Fitting a minibinder to a MarR family regulator

An arginine, its charged side chain set among the hydrophobic residues of a helix, marks the site explored here. It belongs to a putative MarR family transcriptional regulator from Nocardia cyriacigeorgica, the target of a 63-residue minibinder.

Target sequence: MASELGISETLERFLTGLFSASRSGGADRLVELDLSLSQARTLFVLGHDDRQQLPIHTIAERLSLSVTAAGRNVDRLVRLGLLTRDESPEDRRVKLVGLSAQGREVIRDQMMCHREAIDRLVERLPDSVRDDLHAALIGVLDSGALASVQSIPAVSTGDPS

Starting binder: MTKEEVLRFVAKVLKKQFEEFVKNSGGDEKEIKRELFKYMSALSYVAKLLGMDSDEPFDEFLQ

Here is the predicted structure of the unmutated complex.
């Protein structure tokens, strides 16, 4: 059945299945808070590095919003307790925006949901299918077809010593 | 393929899935938003793994 599909369609179906298996963790929270799409994007941009703090004009630039619209998004998210706004230690007139503890939790919950879905899918595979998939994925990564992908964590770097 | 091309490919796949979900949803706004946010977070997750800023492919879901 799957072997009659072209490899591109097979890959698309795999990706769809992978992300459809994700729980709605952080997404449920965002819907319950009645965030606009633009406000959710603001939260995700800051979640890219959950320790970063950015001035509002940088947030606006990354989201292709006016500074006024980015400011309104930040104001709402601060009121909801998802972002913080602090004075720069070097220039008290500059406001730096970052994730609050609750904001980091929302982002972490979403990232964990996707990672958990990957783990569950892989763990449910028969051993031989999992081994074949792993070998094929290593071949793809080694081929240079994905020229920018080299940040795969070396989780087996732990020496028993 | 560049990391931007990889992310754009993933965005295209997820957008197709989202559009099919909307077509079959009967217009339930909360469910549509929930599914949209799930796929936006999936794109953000992939962008983070690729070491990207992740802004550009979100435009496909904002239209």
């Amino acid at each position: 059945m799957a072997s009659e599909l072209g490899i591109s369609e097979t890959l698309e179906r795999f990706l769809t299945g992978l992300f459809s298996a994700s729980r709605s963790g952080g997404a449920d929270r965002l819907v319950e808070l009645d965030l606009s799409l633009s406000q959710a994007r603001t939260l995700f941009v800051l979640g890219h590095d959950d320790r970063q703090q950015l001035p509002i004009h940088t947030i606006a630039e990354r989201l292709s919003l006016s500074v006024t619209a980015a400011g309104r998004n930040v104001d709402r998210l601060v009121r909801l307790g998802l972002l913080t706004r602090d004075e720069s230690p070097e220039d008290r007139r500059v406001k730096l925006v970052g994730l609050s503890a609750q904001g980091r939790e929302v982002i972490r919950d979403q990232m964990m949901c996707h990672r958990e879905a990957i783990d569950r899918l892989v763990e449910r595979l028969p051993d031989s299918v999992r081994d074949d998939l792993h070998a094929a994925l290593i071949g793809v990564l080694d081929s240079g077809a994905l020229a920018s992908v080299q940040s795969i964590p070396a989780v087996s770097t732990g020496d028993p010593s | 393929m560049t990391k931007e091309e990889v992310l754009r490919f993933v965005a295209k796949v997820l957008k197709k899935q989202f559009e099919e979900f909307v077509k079959n949803s009967g217009g339930d706004e909360k469910e549509i938003k929930r599914e949209l946010f799930k796929y936006m977070s999936a794109l953000s997750y992939v962008a983070k793994l690729l070491g990207m800023d992740s802004d550009e492919p979100f435009d496909e879901f904002l239209q």

Every structure and outcome here is computed, with no binding measurement behind it. Each round makes substitutions in the running best and is compared with it. Residues belong to the binder unless called the target's.

Q: Does predicted binding go up, go down or stay flat with F9W+S44F?

A: Up. On helix 2, S44 only grazes the target, whereas F44 nestles against target F44, G47, H48, I107 and M111. On helix 1, W9 keeps the old contacts with target L11, E12 and L15. Filling a largely hydrophobic hollow plausibly helps, though neither substitution is tested alone. Both carry forward.

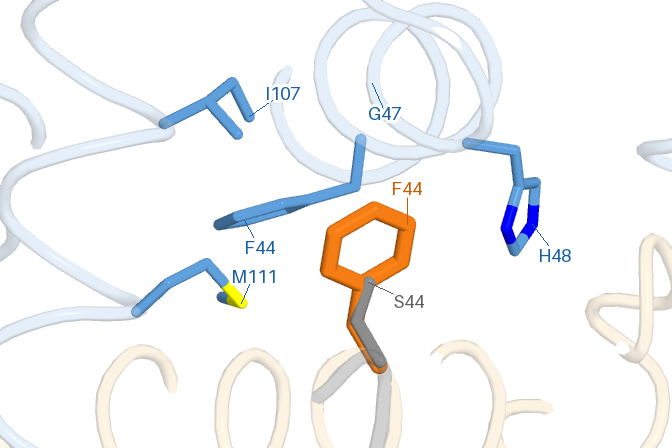
S44F beside target F44, H48, I107 and M111, with the old side chain gray, the new one orange and target residues blue. Dashes in these pictures mark polar contacts in a single prediction; only those that persist from model to model count as bonds in the text.

Q: Does L14F+D55E disrupt association with the target?

A: No, predicted association improves. F14 on helix 1 rests on target F19, as leucine does. On helix 3, E55 retains aspartate's contacts with target V45 and H48, and adds a salt bridge to target R41 and contact with target R62 and L63. Its longer reach may contribute. This becomes the running best.

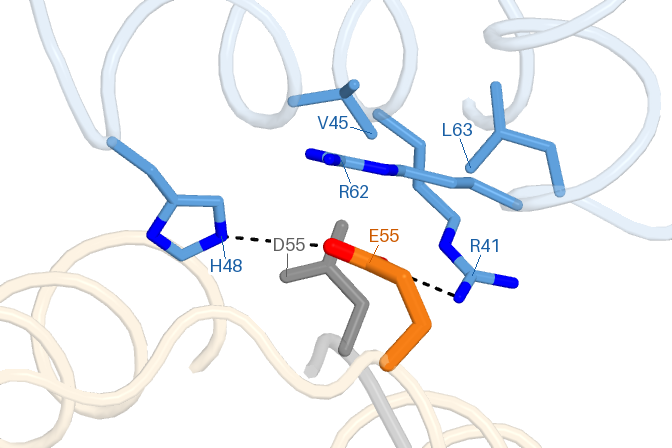
D55E among target R41, V45, H48, R62 and L63.

Q: Does F37H+E55Q favour or disfavour binding?

A: It disfavours binding in the prediction. F37 on helix 2 lies against target L30, V31, L37 and A40. Of these, histidine keeps only V31, while hydrogen bonding to the backbone of target L35. Q55 reduces the salt bridge with target R41 to a hydrogen bond. Either loss could matter, and the pair is dropped.

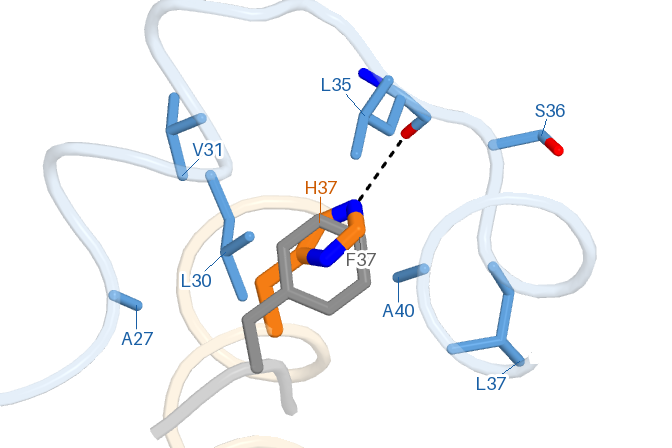
F37H near target L30, V31, L35, L37 and A40.

Q: Might W9R+M40Q be expected to bind more poorly?

A: Yes, far poorer binding is expected. R9 gains a salt bridge to target E12 but leaves target L15. M40 on helix 2 lies across target L37, R41 and F44, whereas glutamine packs only against the last and bonds to the backbone of the first. Polar links seem a poor exchange for hydrophobic cover, so W9 and M40 stay.

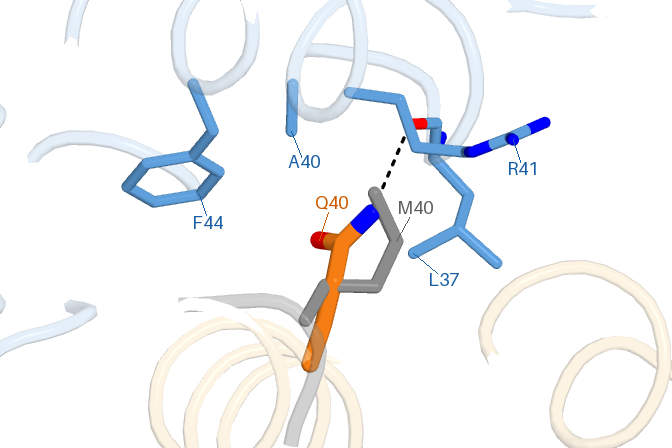
M40Q facing target L37, A40, R41 and F44.

Q: Can you tell whether Y45I+E55Q damages the interface?

A: Yes, predicted binding suffers greatly. Y45 on helix 2 spans target M111, H114, R115 and I118, but the shorter isoleucine misses target R115 and I118. Q55 again forfeits the salt bridge to target R41. The steeper fall than with F37H+E55Q suggests that the ring matters, without isolating it. Neither substitution is kept.

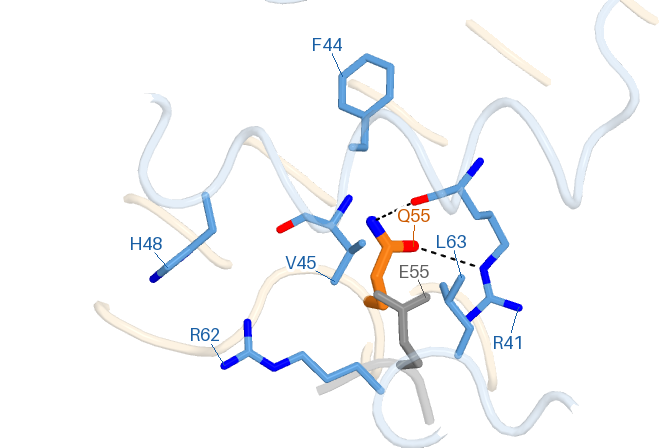
E55Q beside target R41, V45, R62 and L63.

Q: Does K33F+F44Q make a better or a worse binder?

A: A worse one, by prediction. On helix 2, F33 gives up lysine's salt bridge to target D34 and settles on the patch used by F37, which loses target V31, L37 and A40. The rings may be competing. Meanwhile, the polar Q44 loses target I107. The running best stands.

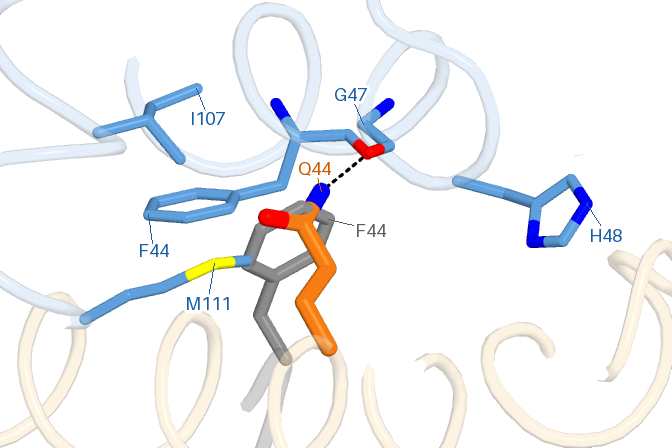
F44Q among target F44, G47, H48, I107 and M111.

Q: Up, down or flat: how does A42K+E55W affect predicted binding?

A: Down. On helix 2, K42 still touches target F19 but lacks alanine's backbone hydrogen bond to target H114. W55 keeps only target V45 from glutamate's partners. Both replacements may be too bulky for the local polar contacts, and both are discarded.

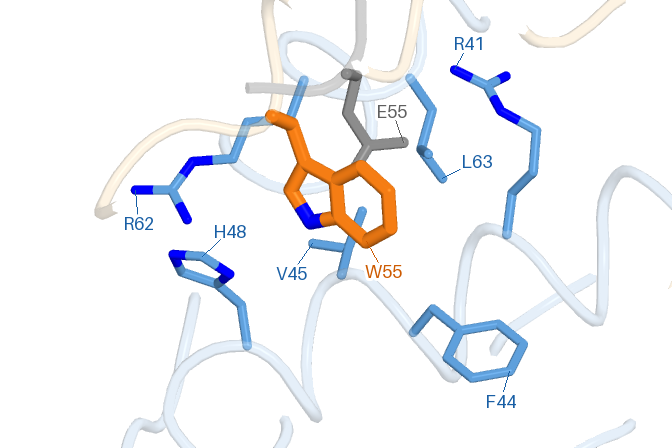
E55W near target R41, V45, H48 and R62.

Q: Does F14V+F44M disrupt the binder's association?

A: Yes, modelled association weakens. V14 scarcely reaches target F19, and M44 lacks the ring's contacts with target H48 and I107. Both replacements are hydrophobic, so size and shape probably count too. The phenylalanines stay.

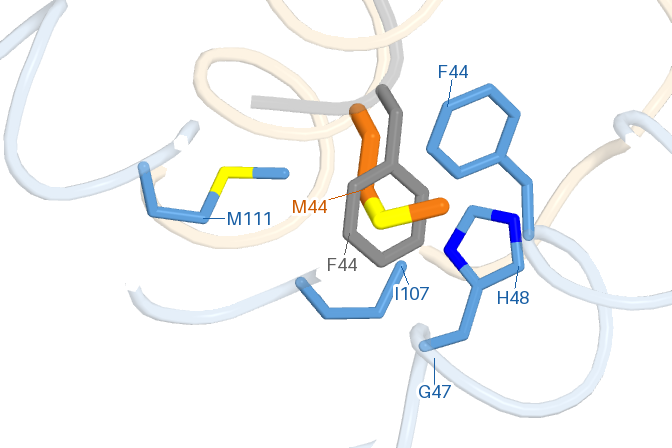
F44M beside target F44, H48, I107 and M111.

Q: Is binding favoured or disfavoured by K3F+L50R?

A: Neither, as predicted binding is about the same. Position 3 on helix 1 and position 50 on helix 2 only brush the region around target S148, before and after, which may explain the indifference. The pair is not adopted.

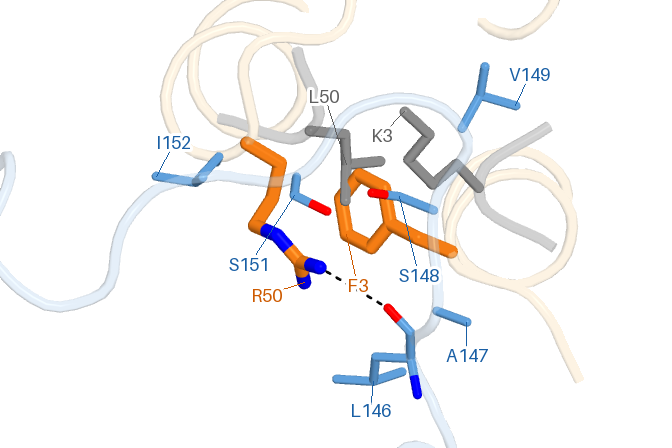
K3F+L50R near target L146, A147, S148 and V149.

Q: Might F37Q+Y39F bind the target more poorly?

A: Yes, poorer binding is expected. Q37 abandons the hydrophobic patch for a hydrogen bond to the backbone of target L35, echoing histidine. F39 on helix 2 meets target R23, where tyrosine makes little contact with anything, but this apparently cannot compensate. The running best is unchanged.

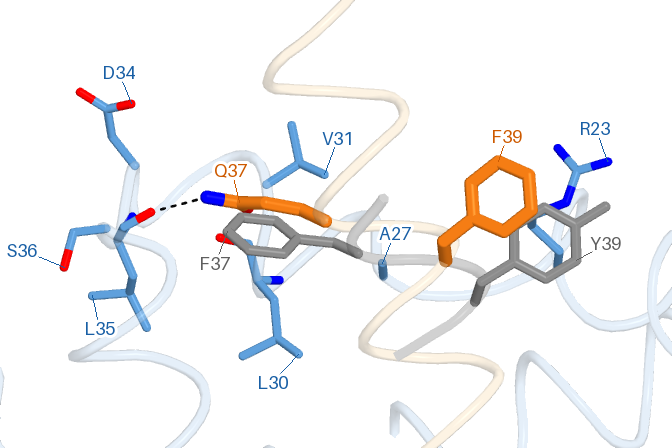
F37Q+Y39F with target R23, L30, V31 and L35.

Q: Would you say that F37Q+S41Q damages the interface?

A: Yes, computed binding suffers badly. Q37 again leaves its patch. On helix 2, the small S41 touches target F44 and hydrogen bonds to target Q110 and H114, while Q41 lies against target L30 and Q110 without the bond to histidine. Neighbouring M40 and A42 also lose contacts, which suggests crowding. Both substitutions are dropped.

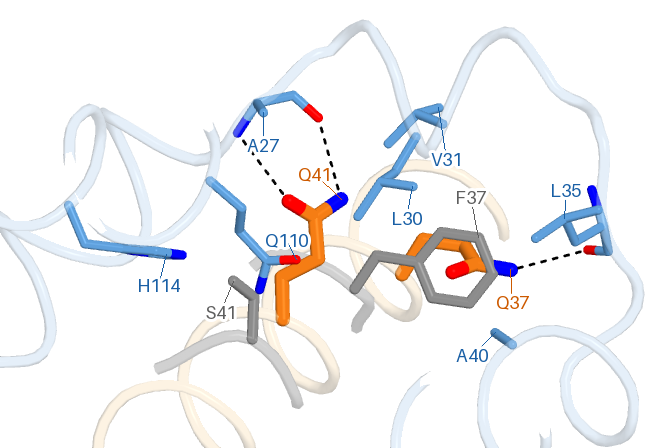
F37Q+S41Q with target L30, V31, L35, Q110 and H114.

Q: Is the binder better or worse with R34F+D59E?

A: Worse, in the prediction. F34 on helix 2 spreads over target R23, A27, D28 and V31 but sacrifices arginine's salt bridge to target D28. On helix 3, either acid at position 59 pairs with target R41. The lost charge pair is a plausible cause, and neither substitution is kept.

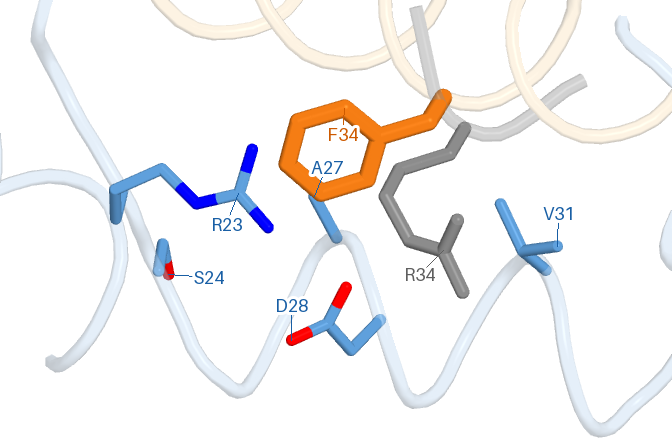
R34F beside target R23, A27, D28 and V31.

Q: With M1Q+L62M, is predicted binding up, down or flat?

A: Flat. Neither residue at the binder's N-terminus holds a lasting contact, and M62 on helix 3 touches target L37 and R41 just as leucine does. The running best remains.

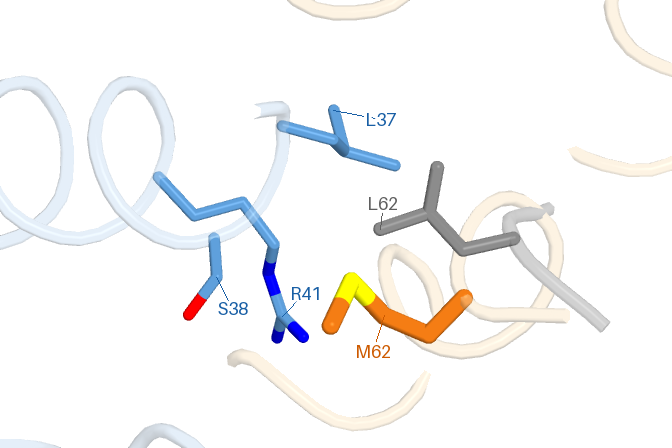
L62M near target L37, S38 and R41.

Q: Does A47L+K48E disrupt association?

A: Yes, predicted association declines. On helix 2, L47 meets target H48, which alanine only skims. E48 hydrogen bonds to that histidine but loses lysine's bonds to the backbone of target G47 and H48 and its contact with target M111. Glutamate cannot donate to backbone carbonyls, which may be part of the cost. The pair is set aside.

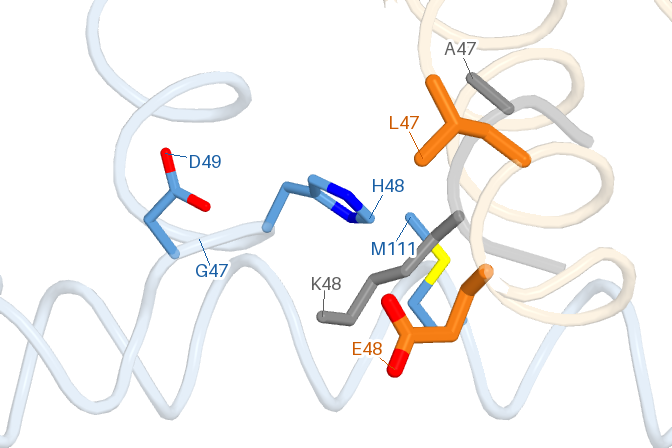
A47L+K48E with target G47, H48 and M111.

Q: Does K38Q+D53A favour or disfavour binding?

A: It favours binding in the prediction. K38 on helix 2 bonds to the backbone of target S20. Q38, whose amide can both donate and accept, instead bonds to target S22 and the backbone of target F19, and leans on target R23. In the loop, A53 gives up a salt bridge to target R62, and nearby E55 loses its own to target R41. The new polar fit may outweigh these losses, though the substitutions are not separated. Both carry forward.

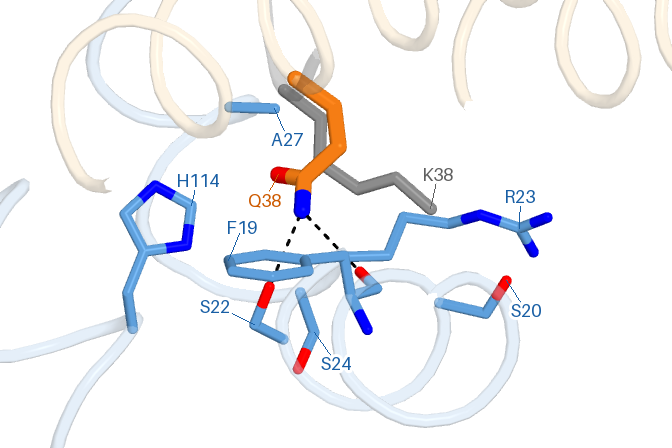
K38Q beside target F19, S20, S22 and R23.

Q: Should we expect Y45F+V46I to bind more poorly?

A: Yes, poorer binding is predicted. F45 keeps tyrosine's contacts with target F19, M111, H114 and I118, and its helix 2 neighbour I46 touches target F19 as valine does. K16 loses a salt bridge to target E12, but the local contacts do not explain the decline. Y45 and V46 stay.

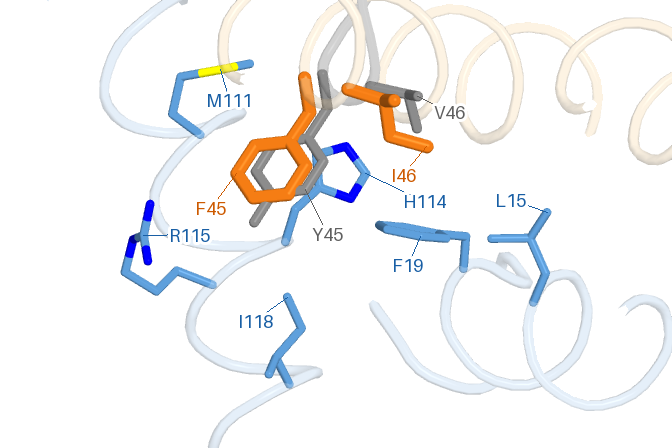
Y45F+V46I with target F19, M111, H114 and I118.

Q: Can you judge whether K16R+M40R damages the interface?

A: Yes, predicted binding suffers severely. R16 on helix 1 preserves the salt bridge to target E12. R40 loses methionine's contacts with target A40 and F44 and brings a positive charge close to target R41. Repulsion and lost hydrophobic contact are likely contributors. Neither substitution is adopted.

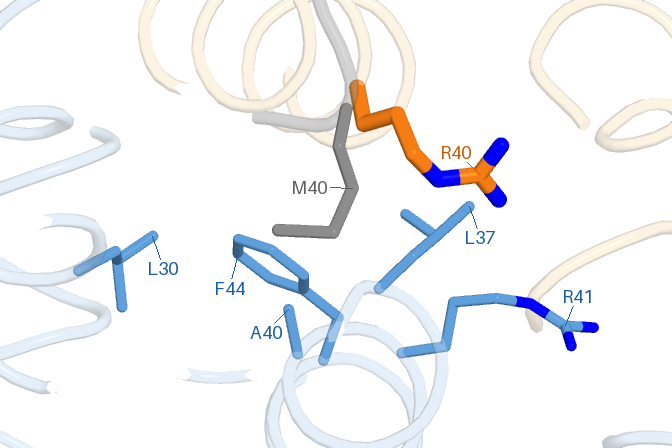
M40R facing target L37, A40, R41 and F44.

The best design overall carries F9W+L14F+K38Q+S44F+D53A+D55E. It is predicted to bind far better than the start, with a confidently modelled interface.

Final binder: MTKEEVLRWVAKVFKKQFEEFVKNSGGDEKEIKRELFQYMSALFYVAKLLGMASEEPFDEFLQ

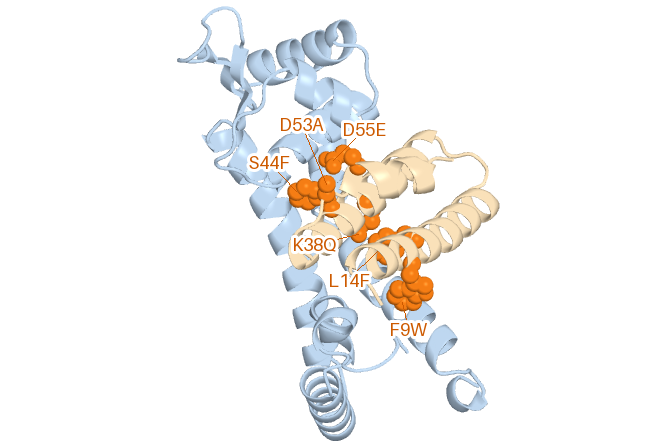
The final complex, with the target pale blue, the binder pale orange and side chains that differ from the start as orange spheres.

What this target wants is inferred from paired substitutions. The predictions favour a hydrophobic face on helix 2: F37 against target L30, V31, L37 and A40, M40 beside target R41 and F44, F44 reaching target H48 and I107, and Y45 across target M111, H114 and I118. Between them, small S41 and A42 suit hydrogen bonding to target H114. Helix 1 adds aromatic W9 and F14 over target L15 and F19.

Around that core, the predictions favour R34 opposite target D28, Q38 near target S22, K48 at the backbone of target G47 and H48, and acidic E55 and D59 near target R41. Positions 1, 3, 50 and 62 appear to tolerate the changes tried. The predictions argue against polar replacements at 37, 40 and 44, smaller side chains at 14 and 45, bulk at 41 and 42, a competing ring at 33, and positive charge beside target R41.